# A helical minibinder against an Acetobacteraceae acetyltransferase

A tryptophan on a strand near the N-terminus marks this site on ribosomal protein S18-alanine N-acetyltransferase from Acetobacteraceae. Around it lie an arginine, an aspartate, a histidine-bearing loop and a short stretch of helix. No binder described here has been made or assayed; all structures and binding effects are computed.

Target sequence: MRVWPVDAVGPEAARALSDLHEACFPSGEAWSAPNIRNLLAMPGCCAWVVATHDGLAGLVIARKALDEAEILTLCVAPDYRRRGVAQSLLKRMSESMKHAKVEKIFLEVRADNAAARTLYTSAGYSRCGFRANYYSDGSNAIVMCANLSDSL

Starting binder, 91 residues: MSKEEKTELLNNILEKYRDLVEELVKKHPDDLEKGEEILEEEYEKTLKELDEKGQIKLEGLSKSSPFYQYSELLIDVAKSMLRETREDAMQ

Backbone model:
């Protein structure tokens, strides 16, 4: 799947990103277009997308600071799941982060989200931490990390 | 045109913009605004060509429509490639 960078967006583009996020998350957890636009305007924030004829199949947003980066969100449209979209997004993001001298990428994932944990494990991430009661509903988070200095 | 063919057309347009971005960084290394203006002009030409070929319809297009919003994302992708390529060239 072809993956394209996005680092700053106008209001219309932010709506397109927000629409994908809304398709992927419960209505109370999805990010608004203004919030996405403000996030992408922050130093170190960057995103990548997979585009199709009628919308976005996938989105990853990350923020780098010095030699580390954090994945802030990763979503794949329901109709495009199990087609390698998430893997393509993670690969392209990791290549960009390595070029920018990032050595470690990390993220938080719900401990009970087995599908996401399996995805990140298959992408070379491993568990490196745990956060009790991290989410507003009291759910725990697993911290997962990938070391870019060990890969080519 | 099938859904797959339309997606390939879109991605070929974005690859053309990647090639143009590389040229613009070489020709206008110190003028990001000029590079963005040229990208916008090329984008408008592309939309007109697709409209003339019947692949899209520009007349009557609402600014609130999903297609209009998505097309604005595509130009923002092209501008993002310009900024990334310029930063890489300056390192």
């Amino acid at each position: 799947m072809r993956v394209w960078p996005v680092d700053a967006v106008g209001p219309e583009a932010a709506r397109a990103l927000s629409d994908l996020h809304e398709a992927c998350f419960p209505s109370g957890e999805a990010w608004s277009a203004p919030n996405i636009r403000n996030l992408l305007a922050m130093p170190g924030c960057c995103a990548w997308v997979v585009a199709t004829h009628d919308g976005l199949a996938g989105l990853v947003i990350a923020r780098k600071a010095l030699d580390e980066a954090e994945i802030l969100t990763l979503c794949v449209a329901p109709d495009y799941r199990r087609r390698g979209v998430a893997q393509s997004l993670l690969k392209r993001m990791s290549e960009s982060m390595k070029h920018a001298k990032v050595e470690k990428i990390f993220l938080e994932v719900r401990a009970d989200n087995a599908a996401a944990r399996t995805l990140y494990t298959s992408a070379g991430y491993s568990r490196c931490g745990f956060r009790a009661n991290y989410y507003s509903d009291g759910s725990n988070a697993i911290v997962m990390c990938a070391n870019l200095s060990d890969s080519l | 045109m099938s859904k797959e063919e339309k997606t390939e057309l879109l991605n070929n347009i974005l690859e053309k913009y990647r090639d143009l971005v590389e040229e613009l960084v070489k020709k206008h290394p110190d003028d990001l605004e000029k590079g963005e203006e040229i990208l916008e002009e090329e984008y408008e030409k592309t939309l007109k060509e697709l409209d003339e070929k019947g692949q899209i319809k520009l007349e009557g297009l609402s600014k609130s429509s999903p297609f209009y919003q998505y097309s604005e994302l595509l130009i923002d992708v092209a501008k993002s490639m310009l900024r990334e390529t310029r930063e890489d060239a300056m390192q």

The binder's first helix runs past target Arg2, Trp4 and His53, while its third covers target Val6, Asp7 and the helix bearing Ala13. Each mutant carries two replacements and is compared with the best design so far, which stays unchanged unless the mutant improves on it.

## The Trp4 strand and its neighboring loops

When introduced into the starting binder, L14Y and E84L are predicted to impair binding. In the first helix, Tyr14 keeps the leucine's contact with target Trp4 and also reaches target Arg2. In the third, Leu84 cannot form the glutamate's salt bridge to target Arg92, which may contribute to the loss.

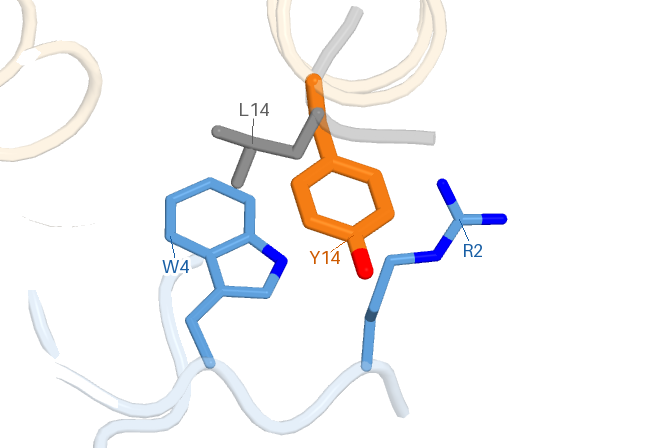
L14Y beside target Arg2 and Trp4, with the old side chain gray, the new one orange and target residues blue. In every panel, a dashed line is a polar contact in that particular model; some don't hold up in repeat predictions, and the text doesn't count them.

The D76N/S80Y mutant is expected to bind far less strongly, and it cannot be placed reliably on the target. In the third helix, Asp76 ordinarily hydrogen-bonds to the backbone of target Gly10, and Ser80 to target Asp7. A tyrosine ring may be too large for the serine's niche beside target Val6.

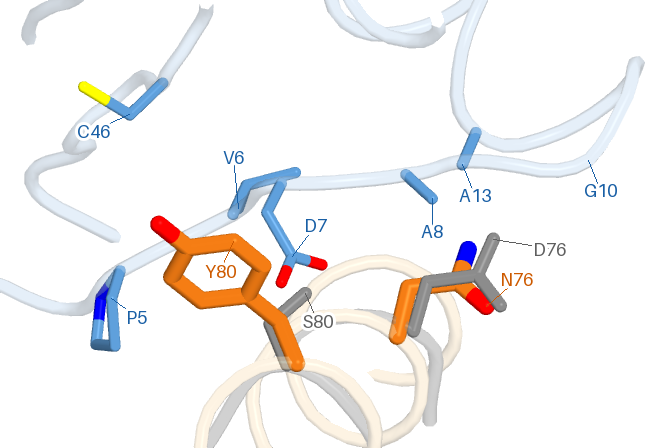
S80Y and D76N, overlaid on the earlier pose, near target Val6, Asp7 and Gly10.

K3R with R83F, compared with the best design so far, is predicted to reduce affinity sharply, leaving the binding mode uncertain. Binder Lys3 rests against target His53, and binder Arg83 pairs with target Asp7. The first replacement conserves charge, whereas phenylalanine offers the aspartate no ionic partner.

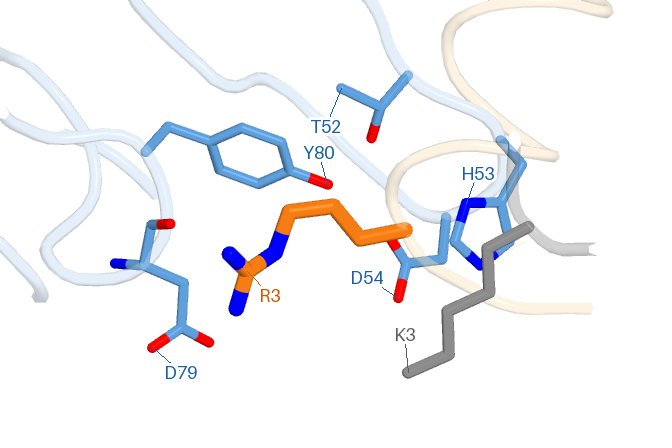
K3R, overlaid on the earlier pose, near target Thr52, His53 and Asp54.

With N12E and S80W in place, the modelled binder holds the target far more loosely and finds no dependable orientation. Binder Asn12 otherwise hydrogen-bonds to target Arg2, which glutamate could in principle also engage. A second aromatic at binder position 80 again suggests crowding, although neither is tested alone.

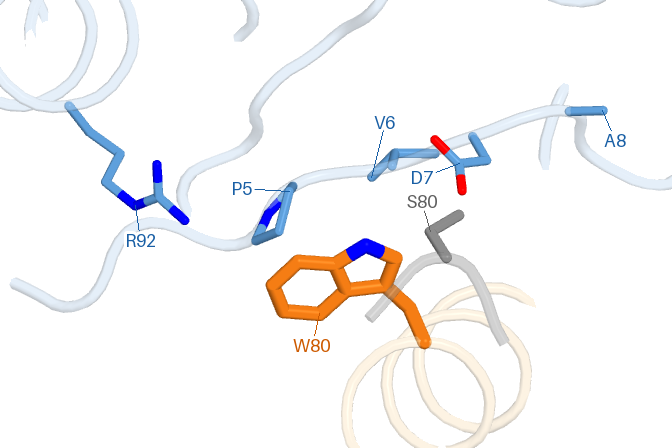
S80W near target Pro5, Val6, Asp7 and Arg92.

## The periphery and the first helix

For E44K with Q55F, the prediction is improved affinity, and both replacements are carried forward. Binder position 44, in the second helix, and position 55, in a loop, make no persistent target contact before or after. Binder Leu73 even loses touch with target Ala16 and Leu17, so the contacts do not explain the gain.

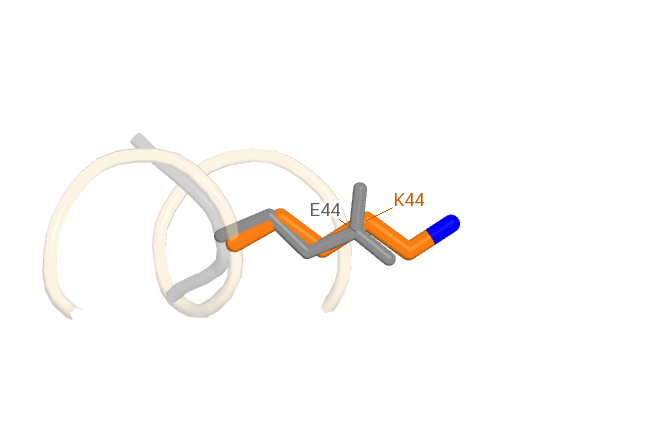
E44K, with no target residue close enough to draw.

The computed effect of E8R and E15Q is to reduce binding greatly, with no trustworthy placement. Both binder glutamates form salt bridges with target Arg2 in the best design so far, and Glu15 also touches target Trp4. Reversing one charge and neutralizing the other probably makes this face inhospitable to the arginine.

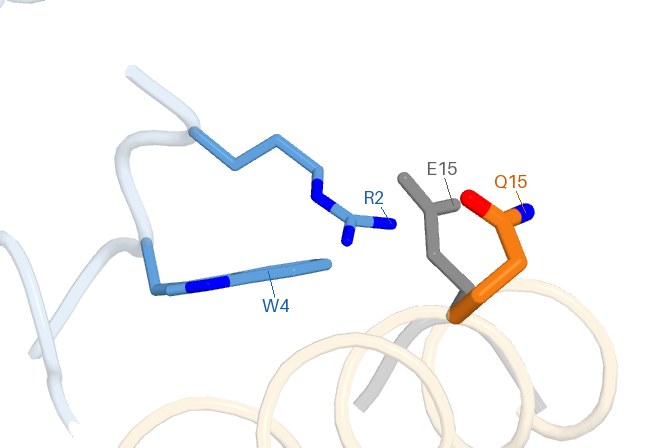
E15Q, overlaid on the earlier pose, near target Arg2 and Trp4.

Introducing L10Q and N12M is predicted to impair binding severely. Binder Leu10 lies against target Ala51 and Thr52, and binder Asn12 hydrogen-bonds to target Arg2; neither new side chain holds a lasting contact. The first helix's contacts around target His53 rearrange, consistent with losing both a nonpolar anchor and a polar one.

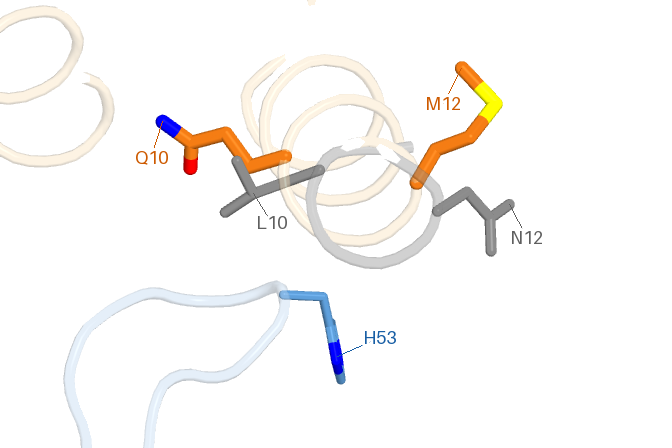
L10Q and N12M near target His53, with the old binder overlaid on the new pose.

The L14F/R18Q mutant is expected to bind much less strongly. Binder Phe14 retains target Trp4 and adds Ala51, while binder Gln18 reaches that tryptophan where the arginine had no stable contact. However, binder Thr7 loses its hydrogen bond to the target His53 backbone, and binder Glu8 its salt bridge to target Arg2. The larger ring may displace the helix.

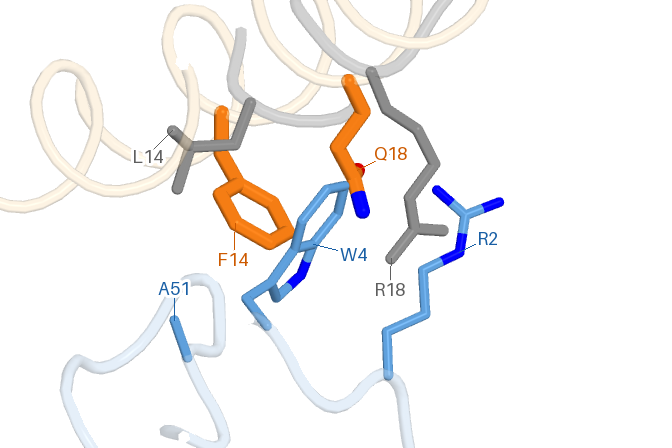
L14F and R18Q near target Arg2, Trp4 and Ala51, with the old binder overlaid on the new pose.

Relative to the best design so far, L14I with E15D is predicted to reduce affinity greatly. Binder Ile14 leaves target Trp4 for Thr52, and the shorter binder Asp15 engages neither the tryptophan nor target Arg2. Shape and reach appear to matter even when hydrophobicity and charge are conserved.

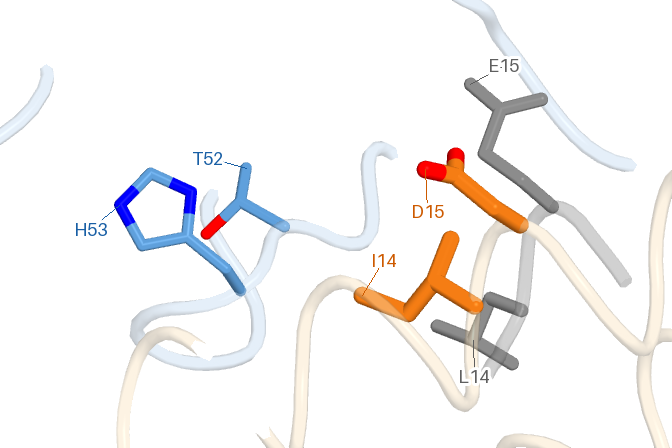
L14I and E15D near target Thr52 and His53, with the old binder overlaid on the new pose.

Once K3P and N12D are made, the modelled binder holds the target more tightly, and both are retained. Binder Pro3 only grazes target His53, but binder Asp12 turns the hydrogen bond to target Arg2 into a salt bridge. Binder Leu73 also regains target Leu17. The added charge pair is a plausible cause, though its effect is not isolated.

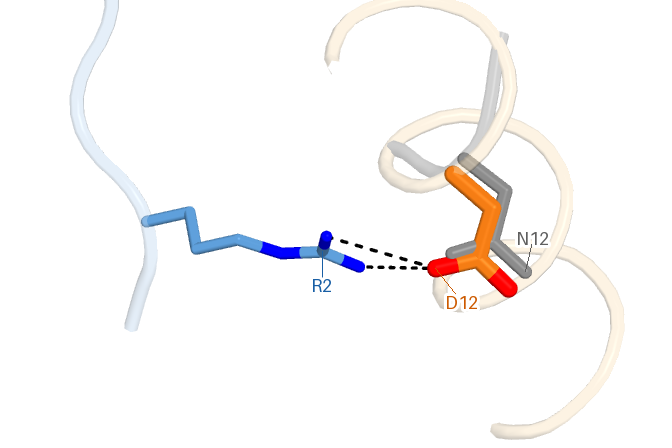
N12D beside target Arg2.

## The third helix and the surrounding surface

For L10A with L73K, the prediction is much weaker affinity and an unresolved binding mode. Alanine shortens the binder side chain that meets target Ala51 and Thr52. Lysine puts a charge where binder Leu73 nestles among target Val6, Ala13, Ala16, Leu17 and Leu56, a nonpolar patch unlikely to accommodate it.

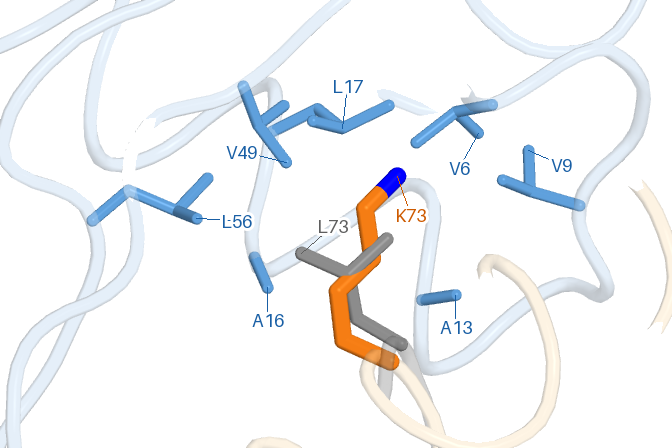
L73K, overlaid on the earlier pose, among target Val6, Ala13, Ala16, Leu17 and Leu56.

Together, D76N and D88E reduce computed binding substantially. Binder Asn76 still touches target Val9 but loses the hydrogen bond to the target Gly10 backbone, and binder Glu88 merely brushes target His99, to which the aspartate hydrogen-bonded. Binder Glu72 gains backbone hydrogen bonds while binder Leu73 leaves target Leu17 and Leu56, suggesting an unfavorable shift of the third helix.

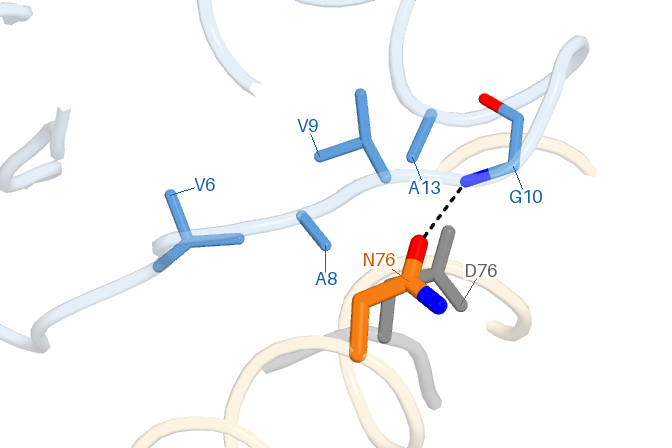
D76N near target Val9, Gly10 and Ala13.

When introduced together, D12S and R83Y are predicted to impair binding heavily, and no reliable complex emerges. The pair removes two salt bridges, from binder Asp12 to target Arg2 and from binder Arg83 to target Asp7. Neutral hydroxyl groups are probably poor substitutes for those charges.

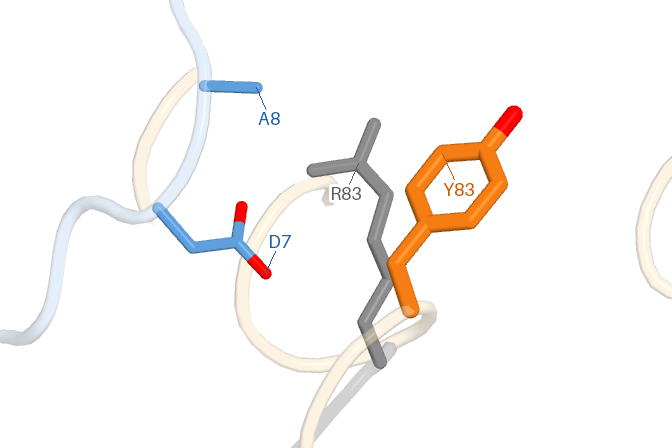
R83Y, overlaid on the earlier pose, near target Asp7 and Ala8.

The L24K/E33K mutant is expected to bind more strongly and becomes the best design so far. Neither position, in the binder's first and second helices respectively, contacts the target steadily before or after. Elsewhere, binder Phe55 reaches target His53 and binder Glu72 meets target Ala13, while binder Asp88 loses its hydrogen bond to target His99. These mixed, indirect changes leave the cause unclear.

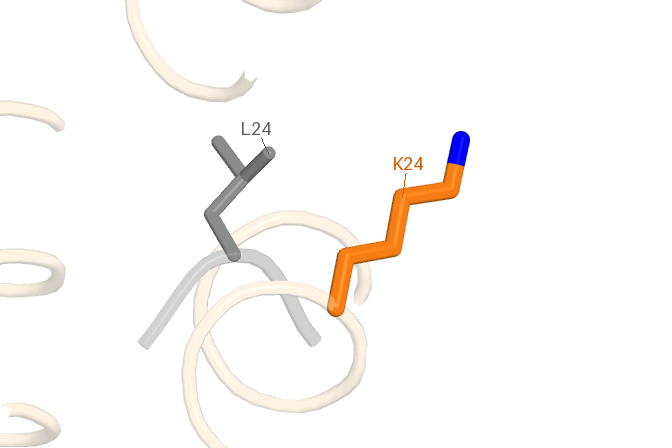
L24K, with the old binder overlaid on the new pose and no target residue close enough to draw.

K26E with R83K, compared with that design, is predicted to reduce affinity steeply, leaving the placement in doubt. Binder Lys26, in the first helix, has no regular target partner. Lysine at binder position 83 keeps the charge facing target Asp7, so arginine's reach and forked hydrogen bonding may matter, although K26E could also be responsible.

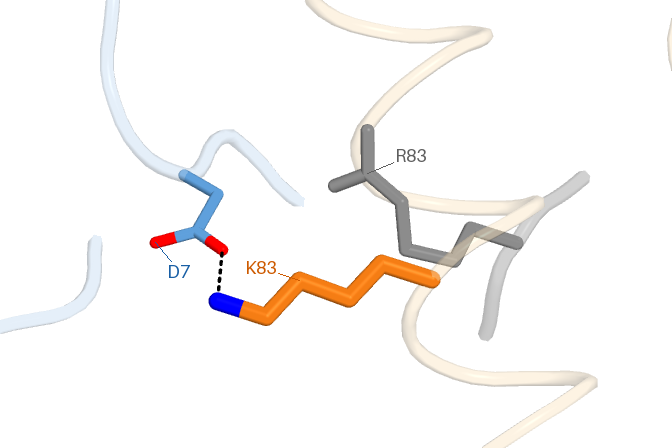
R83K beside target Asp7.

## The His53 loop and the edges of the site

With P3K and Y70E in place, the modelled binder is far more loosely held and has no well-defined orientation. P3K restores the starting residue beside target His53. Binder Tyr70, in the third helix, hydrogen-bonds to the backbone of target Thr52 and Gly55 and leans on target Asp54 and Leu56. Glutamate lacks both its ring and its hydroxyl donor, and may be repelled by the aspartate.

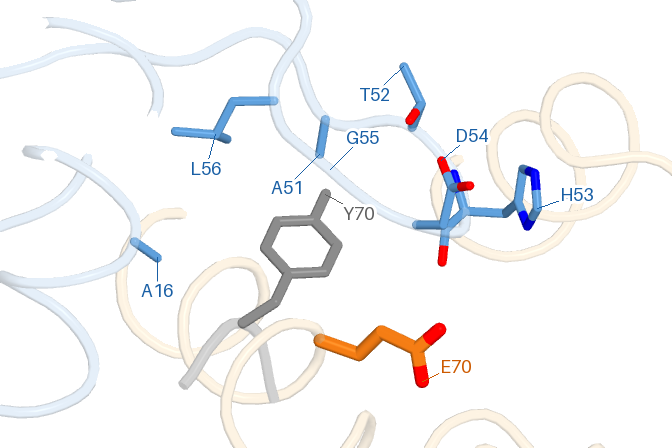
Y70E, overlaid on the earlier pose, near target Thr52, Asp54, Gly55 and Leu56.

For N11R with D88S, the prediction is greatly weakened affinity, without a credible docked arrangement. Binder Asn11 hydrogen-bonds to target Trp4 and the target Ala51 backbone, whereas binder Asp88 now only skims target His99. A long, positive arginine next to target Arg2 seems the likelier difficulty.

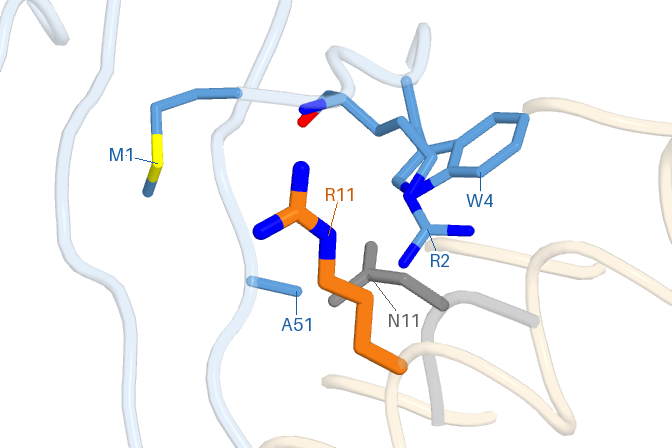
N11R, overlaid on the earlier pose, near target Arg2, Trp4 and Ala51.

Q69N and E84H leave computed binding about as it was and are not carried forward. Binder Asn69 keeps the glutamine's contacts with target Glu12 and Arg15. Binder His84 stays against target Pro5 and trades the salt bridge to target Arg92 for a hydrogen bond to target Asp7. That bridge therefore seems dispensable, perhaps provided another polar contact takes its place.

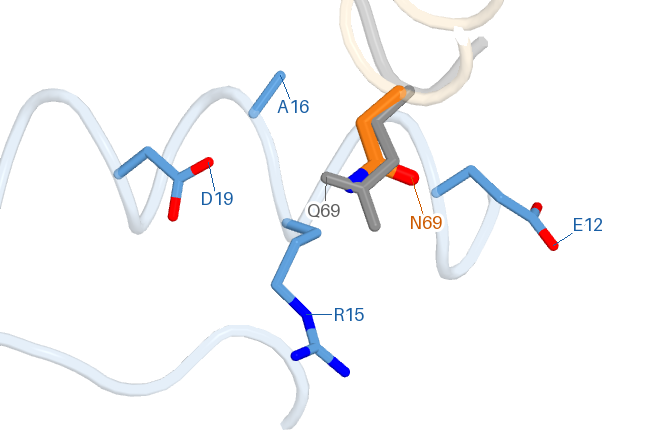
Q69N near target Glu12 and Arg15.

## The interface as a whole

The best design overall combines K3P, N12D, L24K, E33K, E44K and Q55F. It is predicted to bind far better than the starting binder, with a confidently modelled interface.

Final sequence: MSPEEKTELLNDILEKYRDLVEEKVKKHPDDLKKGEEILEEEYKKTLKELDEKGFIKLEGLSKSSPFYQYSELLIDVAKSMLRETREDAMQ

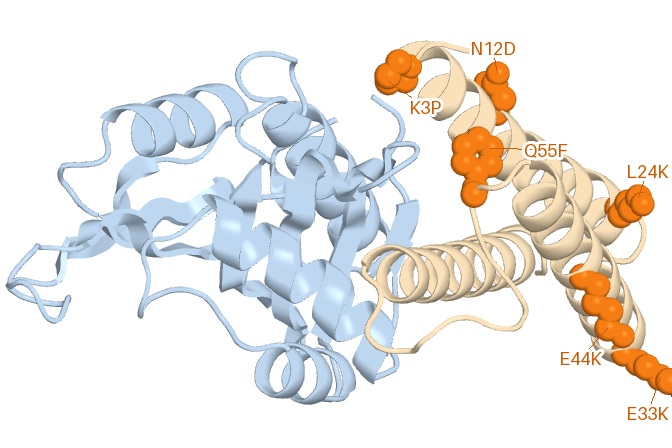
The final complex, with the target pale blue, the binder pale orange and side chains that differ from the start as orange spheres.

Because all replacements come in pairs, preferences at single positions are inferences. The predictions favor acidic residues at binder positions 8, 12 and 15 around target Arg2, and arginine at position 83 opposite target Asp7. They favor leucines at binder positions 10, 14 and 73, facing target Ala51, Trp4 and the Ala13 patch, respectively. Binder Asn11, Tyr70 and Asp76 suit the nearby target backbone, and position 80 appears to need a small polar side chain. Binder positions 69 and 84 tolerate some polar variation, and changes outside the interface can help.

The predictions disfavor aromatic residues at binder positions 14, 80 and 83, charge in place of binder Leu73 or Tyr70, and added positive charge beside target Arg2.